Scientist: The target is a DUF86 domain-containing protein from Chloroflexota.

Target sequence: MDERQARLIQQKLMNMDSYIGELGPYLESSLEEHLKKPGQRRIVERLAQVIIESAIDTNNLLIVASGGAPASTARQSFAAVHTMGVIDDHLLTCFRQTYLGLRNRIVRDYDVLDNKVVYLTARRLMEDARKYLGSVYRYLSEVKNQKR

Starting binder: SQKEIDEEYNDIRFQANAIRFLMEYQIEGEAKLYGFKSSTVNELKSLYAKFMKYYNEIAASVEKGKSASSIRKILRKGQKVYKKAKEAVKKAQ

Structure prediction before any mutation:
Amino acid sequence: MDERQARLIQQKLMNMDSYIGELGPYLESSLEEHLKKPGQRRIVERLAQVIIESAIDTNNLLIVASGGAPASTARQSFAAVHTMGVIDDHLLTCFRQTYLGLRNRIVRDYDVLDNKVVYLTARRLMEDARKYLGSVYRYLSEVKNQKR
Amino acid sequence: SQKEIDEEYNDIRFQANAIRFLMEYQIEGEAKLYGFKSSTVNELKSLYAKFMKYYNEIAASVEKGKSASSIRKILRKGQKVYKKAKEAVKKAQ
């Protein structure tokens, strides 16, 4: 991994961290209080979308930096970075099980998306996205140390 | 195409997992919020166990590469279980 590739990945991680920070305040209230503020759902949906997309983009940057070709699907991108040792079984499972479908629903068919589901899923996404960030930073640190 | 298949899998898995989260919230959140009787909580836990059998079958079917059509049939069975859970919550409120 050259210095330019590492900087591009780090910029993606910084942006993702910023979106997680923006998301937090909207999810501190209880579900019942959140449901009284329907405009906040749309903000939560937008932030969830860009967080998930940032993870997909980061996956493909890591794959290319390792000498591979970008994955043809988002599911394959998570499988690839899992095989590379970037993410554990939990992160692979939760993104493929929940968050990729959430993102698709937000983009295509948001009018039928349940407000409770958005809230409950976004709270878990915030925790799992932080773990994803930590996993990628750990991986980048290990790659840098091997070049020494 | 593999992209269309993967998008179908993403959709099915999300719908199943959304139901899982909602049923867990019925048991862990709404039961406390509305003070459900223990008979109602036990009914919800029983329905959750039944749903989780379908949930796990969906997960296994995706991993085996089964058709989206066959997996959606399993999802519909889980959705019927969730409908019963919603009716139980409505009656208990």

All structures and outcomes here are predicted by a model, and none comes from a binding measurement.

What happens with F21H and L22F together, in the binder's first helix?

Colleague: Computed binding goes down sharply. In the parent sequence, F21 lies against the target's T98, L120, T121 and R124, and L22 against K116 and V117. The variant has no reliable bound arrangement. Histidine is more polar and phenylalanine bulkier than the residue each replaces, so either could be responsible.

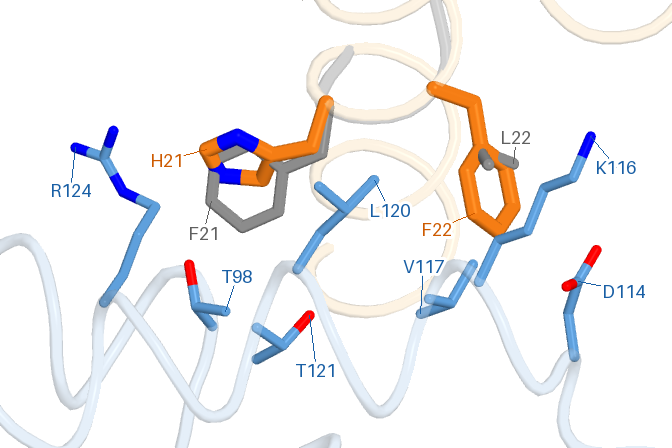
F21H and L22F overlaid on the parent's pose near T98, V117, L120 and R124, with old side chains gray, new ones orange and target residues blue. In every panel, a dashed line is a polar contact in that particular model; the discussion ignores those that don't recur across predictions.

Scientist: And L22A alone?

Colleague: That is also expected to hurt badly, and the model cannot place the binder with confidence. Alanine is probably too short to cover the target's V117 as leucine does.

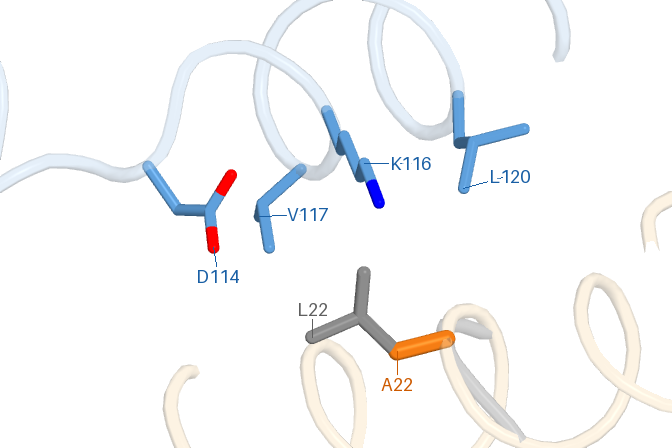
L22A overlaid on the parent's pose, beside target K116, V117 and L120.

Scientist: What about E30V, further along that helix?

Colleague: It scores below the parent sequence. E30 forms a salt bridge with the target's K116, despite lying near the like-charged E32. Valine makes no lasting contact, and the binder's N17 loses its packing against target T98. The bridge seems worth more than any repulsion costs.

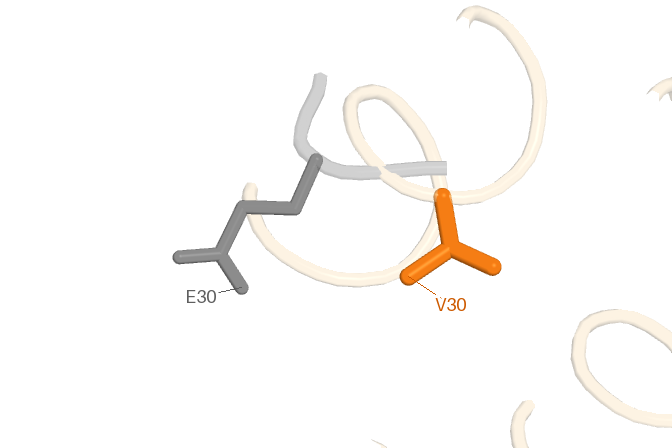
E30V with the parent overlaid on the new pose, and no target residue near enough to draw.

Scientist: How does A18K fare?

Colleague: It is predicted to impair binding severely. A18 sits against the target's V117, and with lysine no dependable pose emerges. A long, charged side chain probably cannot fit that close, nonpolar contact.

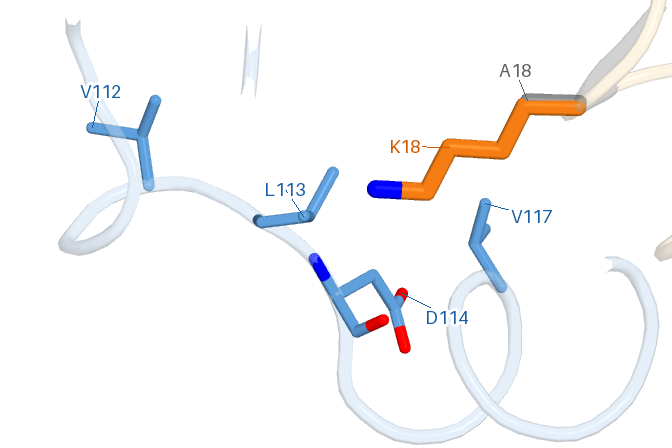
A18K overlaid on the parent's pose, near target V112, L113, D114 and V117.

Scientist: What does Q15E do?

Colleague: Computed binding goes up a lot, and this becomes the parent sequence. Glutamine rests against the target's R105. Glutamate keeps that packing and adds a salt bridge, while the binder's D11 loses its own bridge to R105. Position 15 appears to be the better place for the opposing charge.

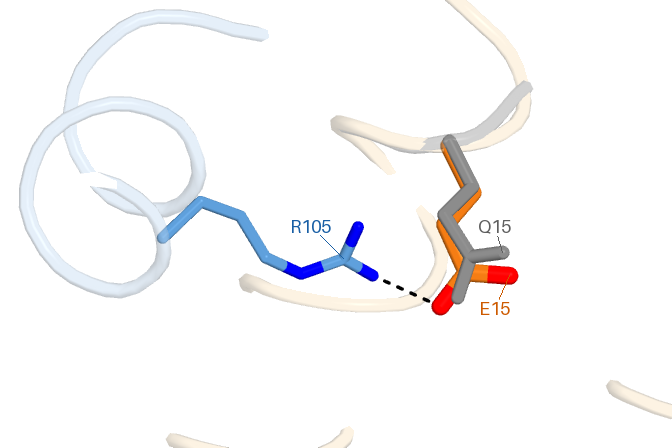
Q15E beside target R105.

Scientist: And E15S at the same spot?

Colleague: That is expected to hurt, so glutamate stays. Serine trades the packing and salt bridge for a hydrogen bond to target R105. The binder's D11 regains its bridge, but apparently cannot make up for a neutral residue at 15.

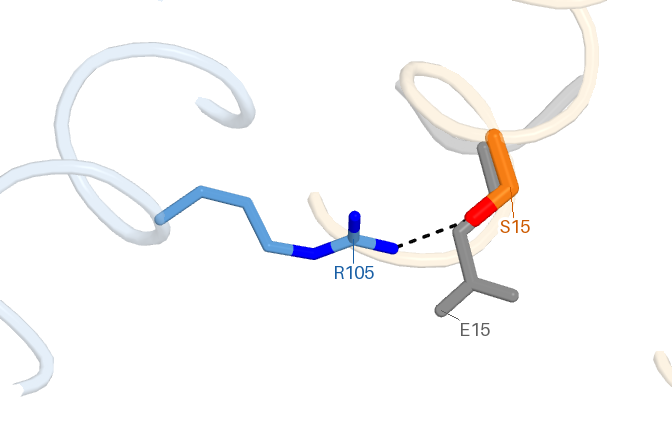
E15S beside target R105.

Scientist: What about R13M, also in the first helix?

Colleague: It scores far above the parent sequence and is carried forward. Arginine packs against the target's Q97 and hydrogen-bonds to it. Methionine keeps only the packing, and the binder's N17 stops packing against Q97, so the contacts alone don't explain the gain. A plausible reason is the removal of a positive charge near the target's R75 and R96.

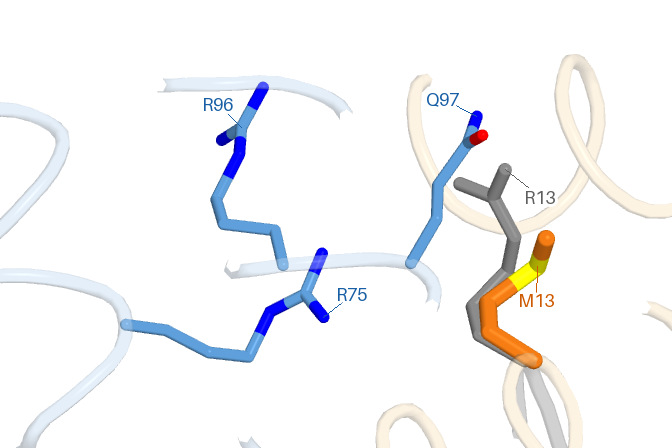
R13M among target R75, R96 and Q97.

Scientist: In the second helix, what does E63D do?

Colleague: Computed binding is essentially unchanged, and E63 stays. The shorter aspartate loses the salt bridge to target R96, and the binder's E15 no longer packs against R105. Neither contact seems essential.

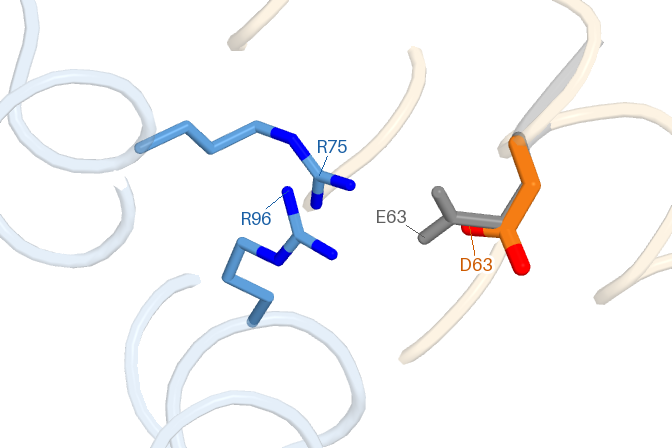
E63D near target R75 and R96.

Scientist: How about D6L with Y34F, both in the first helix?

Colleague: The pair is predicted to impair binding greatly. D6 hydrogen-bonds to the target's T73 and packs against T73 and R75, whereas leucine only grazes R75. Y34 just brushes target E32, and phenylalanine makes no stable contact. The binder's N10 also loses packing against R75 and L100, and F14 against T98, although D11 gains a bridge to R105 and N17 a hydrogen bond to T98. Losing a polar anchor at 6 is the likelier cause, but the two changes aren't separated.

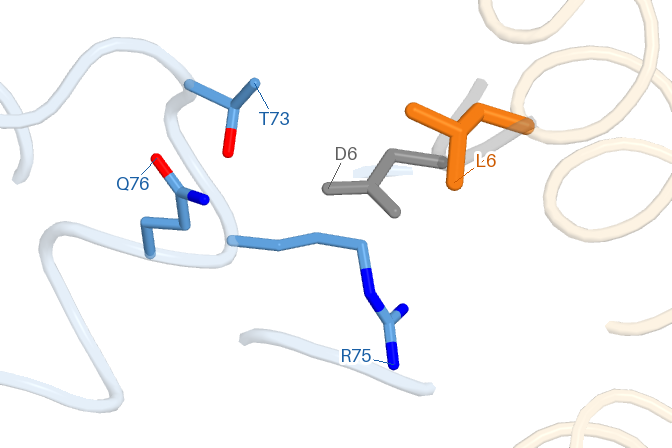
D6L beside target T73, R75 and Q76.

Scientist: What if E15 is shortened, with E15D?

Colleague: It scores level with the parent sequence, which keeps E15. Aspartate loses the packing against target R105 but holds the salt bridge. Elsewhere, the binder's Y9 meets target R75 and D11 hydrogen-bonds to N104. Alongside glutamine and serine, this suggests charge matters more than length at 15.

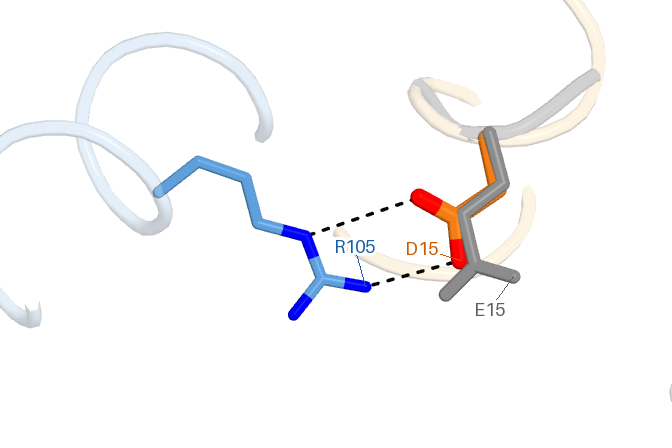
E15D beside target R105.

Scientist: And N10D together with N17S?

Colleague: They are predicted to improve binding, and both join the parent sequence. At 10, a hydrogen bond and packing with the target's R75 give way to a salt bridge, while contact with L100 remains. At 17, serine keeps the hydrogen bond to the target's Q97 backbone, and adds packing and a hydrogen bond with T98. The binder's Y55 also settles against Q97. Either the charge pairing or the small hydroxyl side chain could account for the gain.

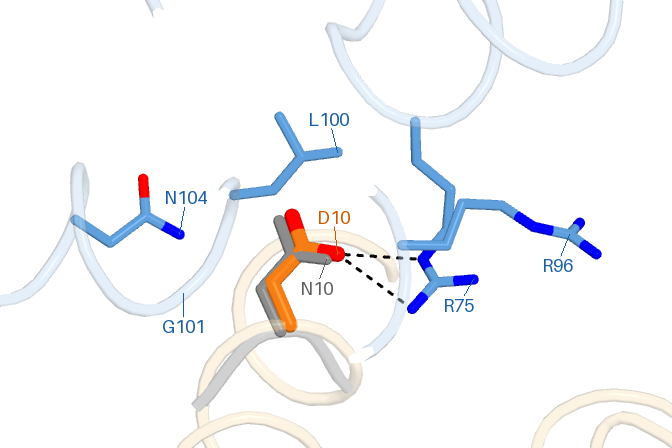
N10D near target R75, R96, L100 and N104.

Scientist: What does Q2Y do, at the start of the binder?

Colleague: Computed binding holds steady, so Q2 stays. Both side chains only skim the target's T73 and Q76, which likely leaves an aromatic ring little to pack against.

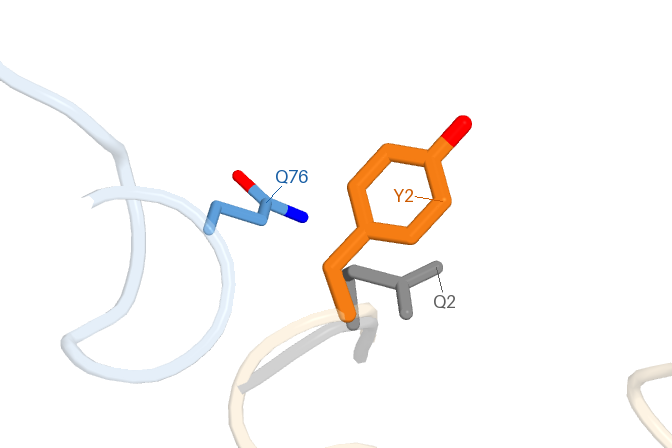
Q2Y near target Q76.

Scientist: How do D10N and M13Q fare together?

Colleague: They are expected neither to help nor to hurt, and aren't kept. N10 returns to hydrogen bonding and packing with target R75, still touching L100. Q13 packs against Q97 and adds a hydrogen bond to R75, while the binder's K3 and Y9 pick up contacts with T73 and R75 respectively. These may offset the lost salt bridge. The result also fits the idea that removing arginine at 13 matters more than having methionine.

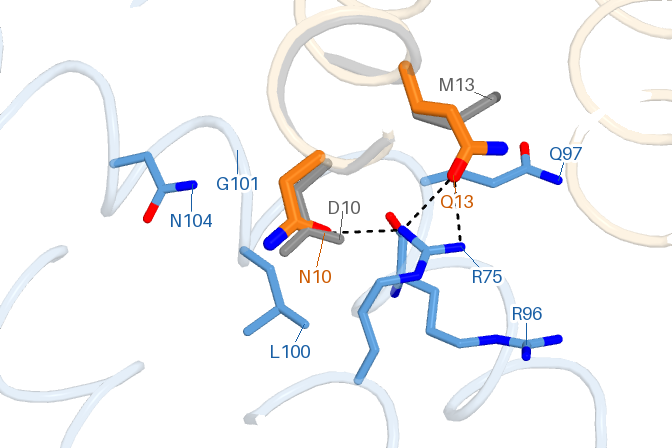
D10N and M13Q near target R75, R96, Q97 and L100.

Scientist: What about K3R with L22R?

Colleague: The design scores about the same as the parent sequence, which stands. R3 packs against the target's T73, which lysine hardly reaches. R22 gives up packing against K116, but still covers V117 and forms a salt bridge with target D114. Arginine's long carbon stem may supply what alanine lacks, though a contribution from K3R can't be excluded.

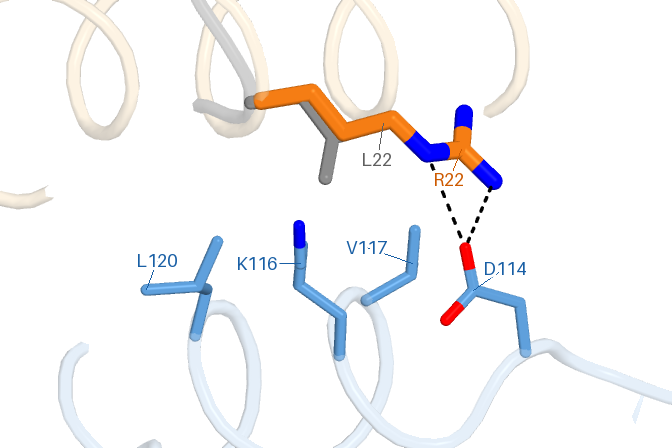
L22R beside target D114, K116, V117 and L120.

Scientist: And A18S with K64A, one in each of the first two helices?

Colleague: Computed binding hardly moves, and neither is adopted. Serine sits against target V117 as alanine does, and position 64 has no persistent target contact either way. The binder's K3 gains packing against T73, while S17 loses it against T98. Given the lysine result, small size seems to be what counts at 18.

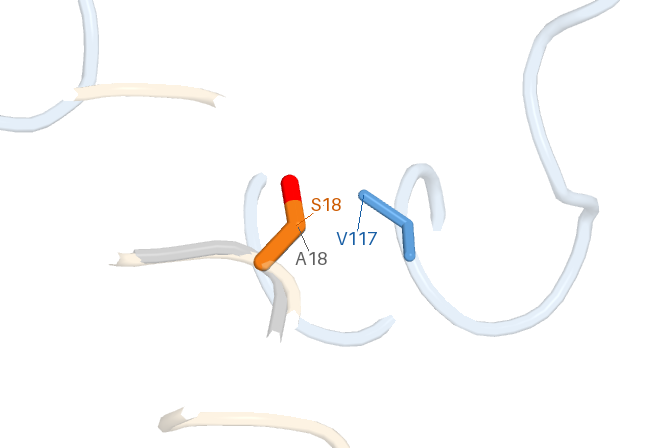
A18S beside target V117.

Scientist: What does E63D do in the current parent sequence?

Colleague: Again it is predicted to leave binding much the same, so E63 remains. This time aspartate keeps the salt bridge to target R96. A similar outcome with and without that bridge suggests it contributes little.

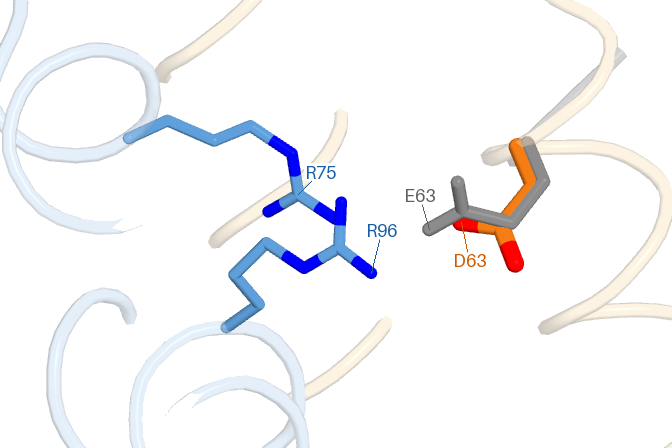
E63D near target R75 and R96.

Scientist: Which design is best overall?

Colleague: The one carrying Q15E, R13M, N10D and N17S. It scores far above the start, and its predicted interface is confident.

Final binder: SQKEIDEEYDDIMFEASAIRFLMEYQIEGEAKLYGFKSSTVNELKSLYAKFMKYYNEIAASVEKGKSASSIRKILRKGQKVYKKAKEAVKKAQ

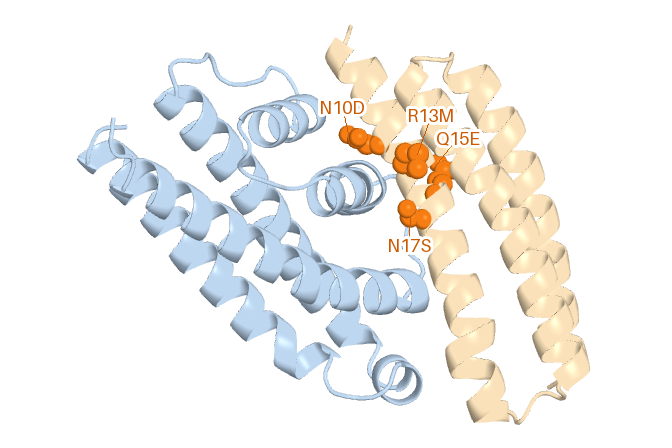
The final complex, with the target pale blue, the binder pale orange and side chains that differ from the start as orange spheres.

Scientist: So what does this target want from a binder?

Colleague: The predictions favor one main helix with a nonpolar center and acidic side chains around it. The binder's F14, F21 and Y25 cover a target surface that includes L102, L113, V117 and L120, although none was changed alone. Against target V117, position 18 favors a small residue, and 22 one with reach, such as leucine or possibly arginine.

The clearest computed gains come from an acid at 15, facing target R105, and an uncharged replacement for arginine at 13. E30 is worth keeping for target K116, and probably D6 for T73 and R75. D10 and S17 are favored as a pair, though asparagine at 10 works alongside Q13. Positions 2, 63 and 64 look tolerant.

The things to avoid are lysine at 18, alanine at 22, arginine at 13, loss of the acid at 15 or 30, and the combinations F21H with L22F and D6L with Y34F.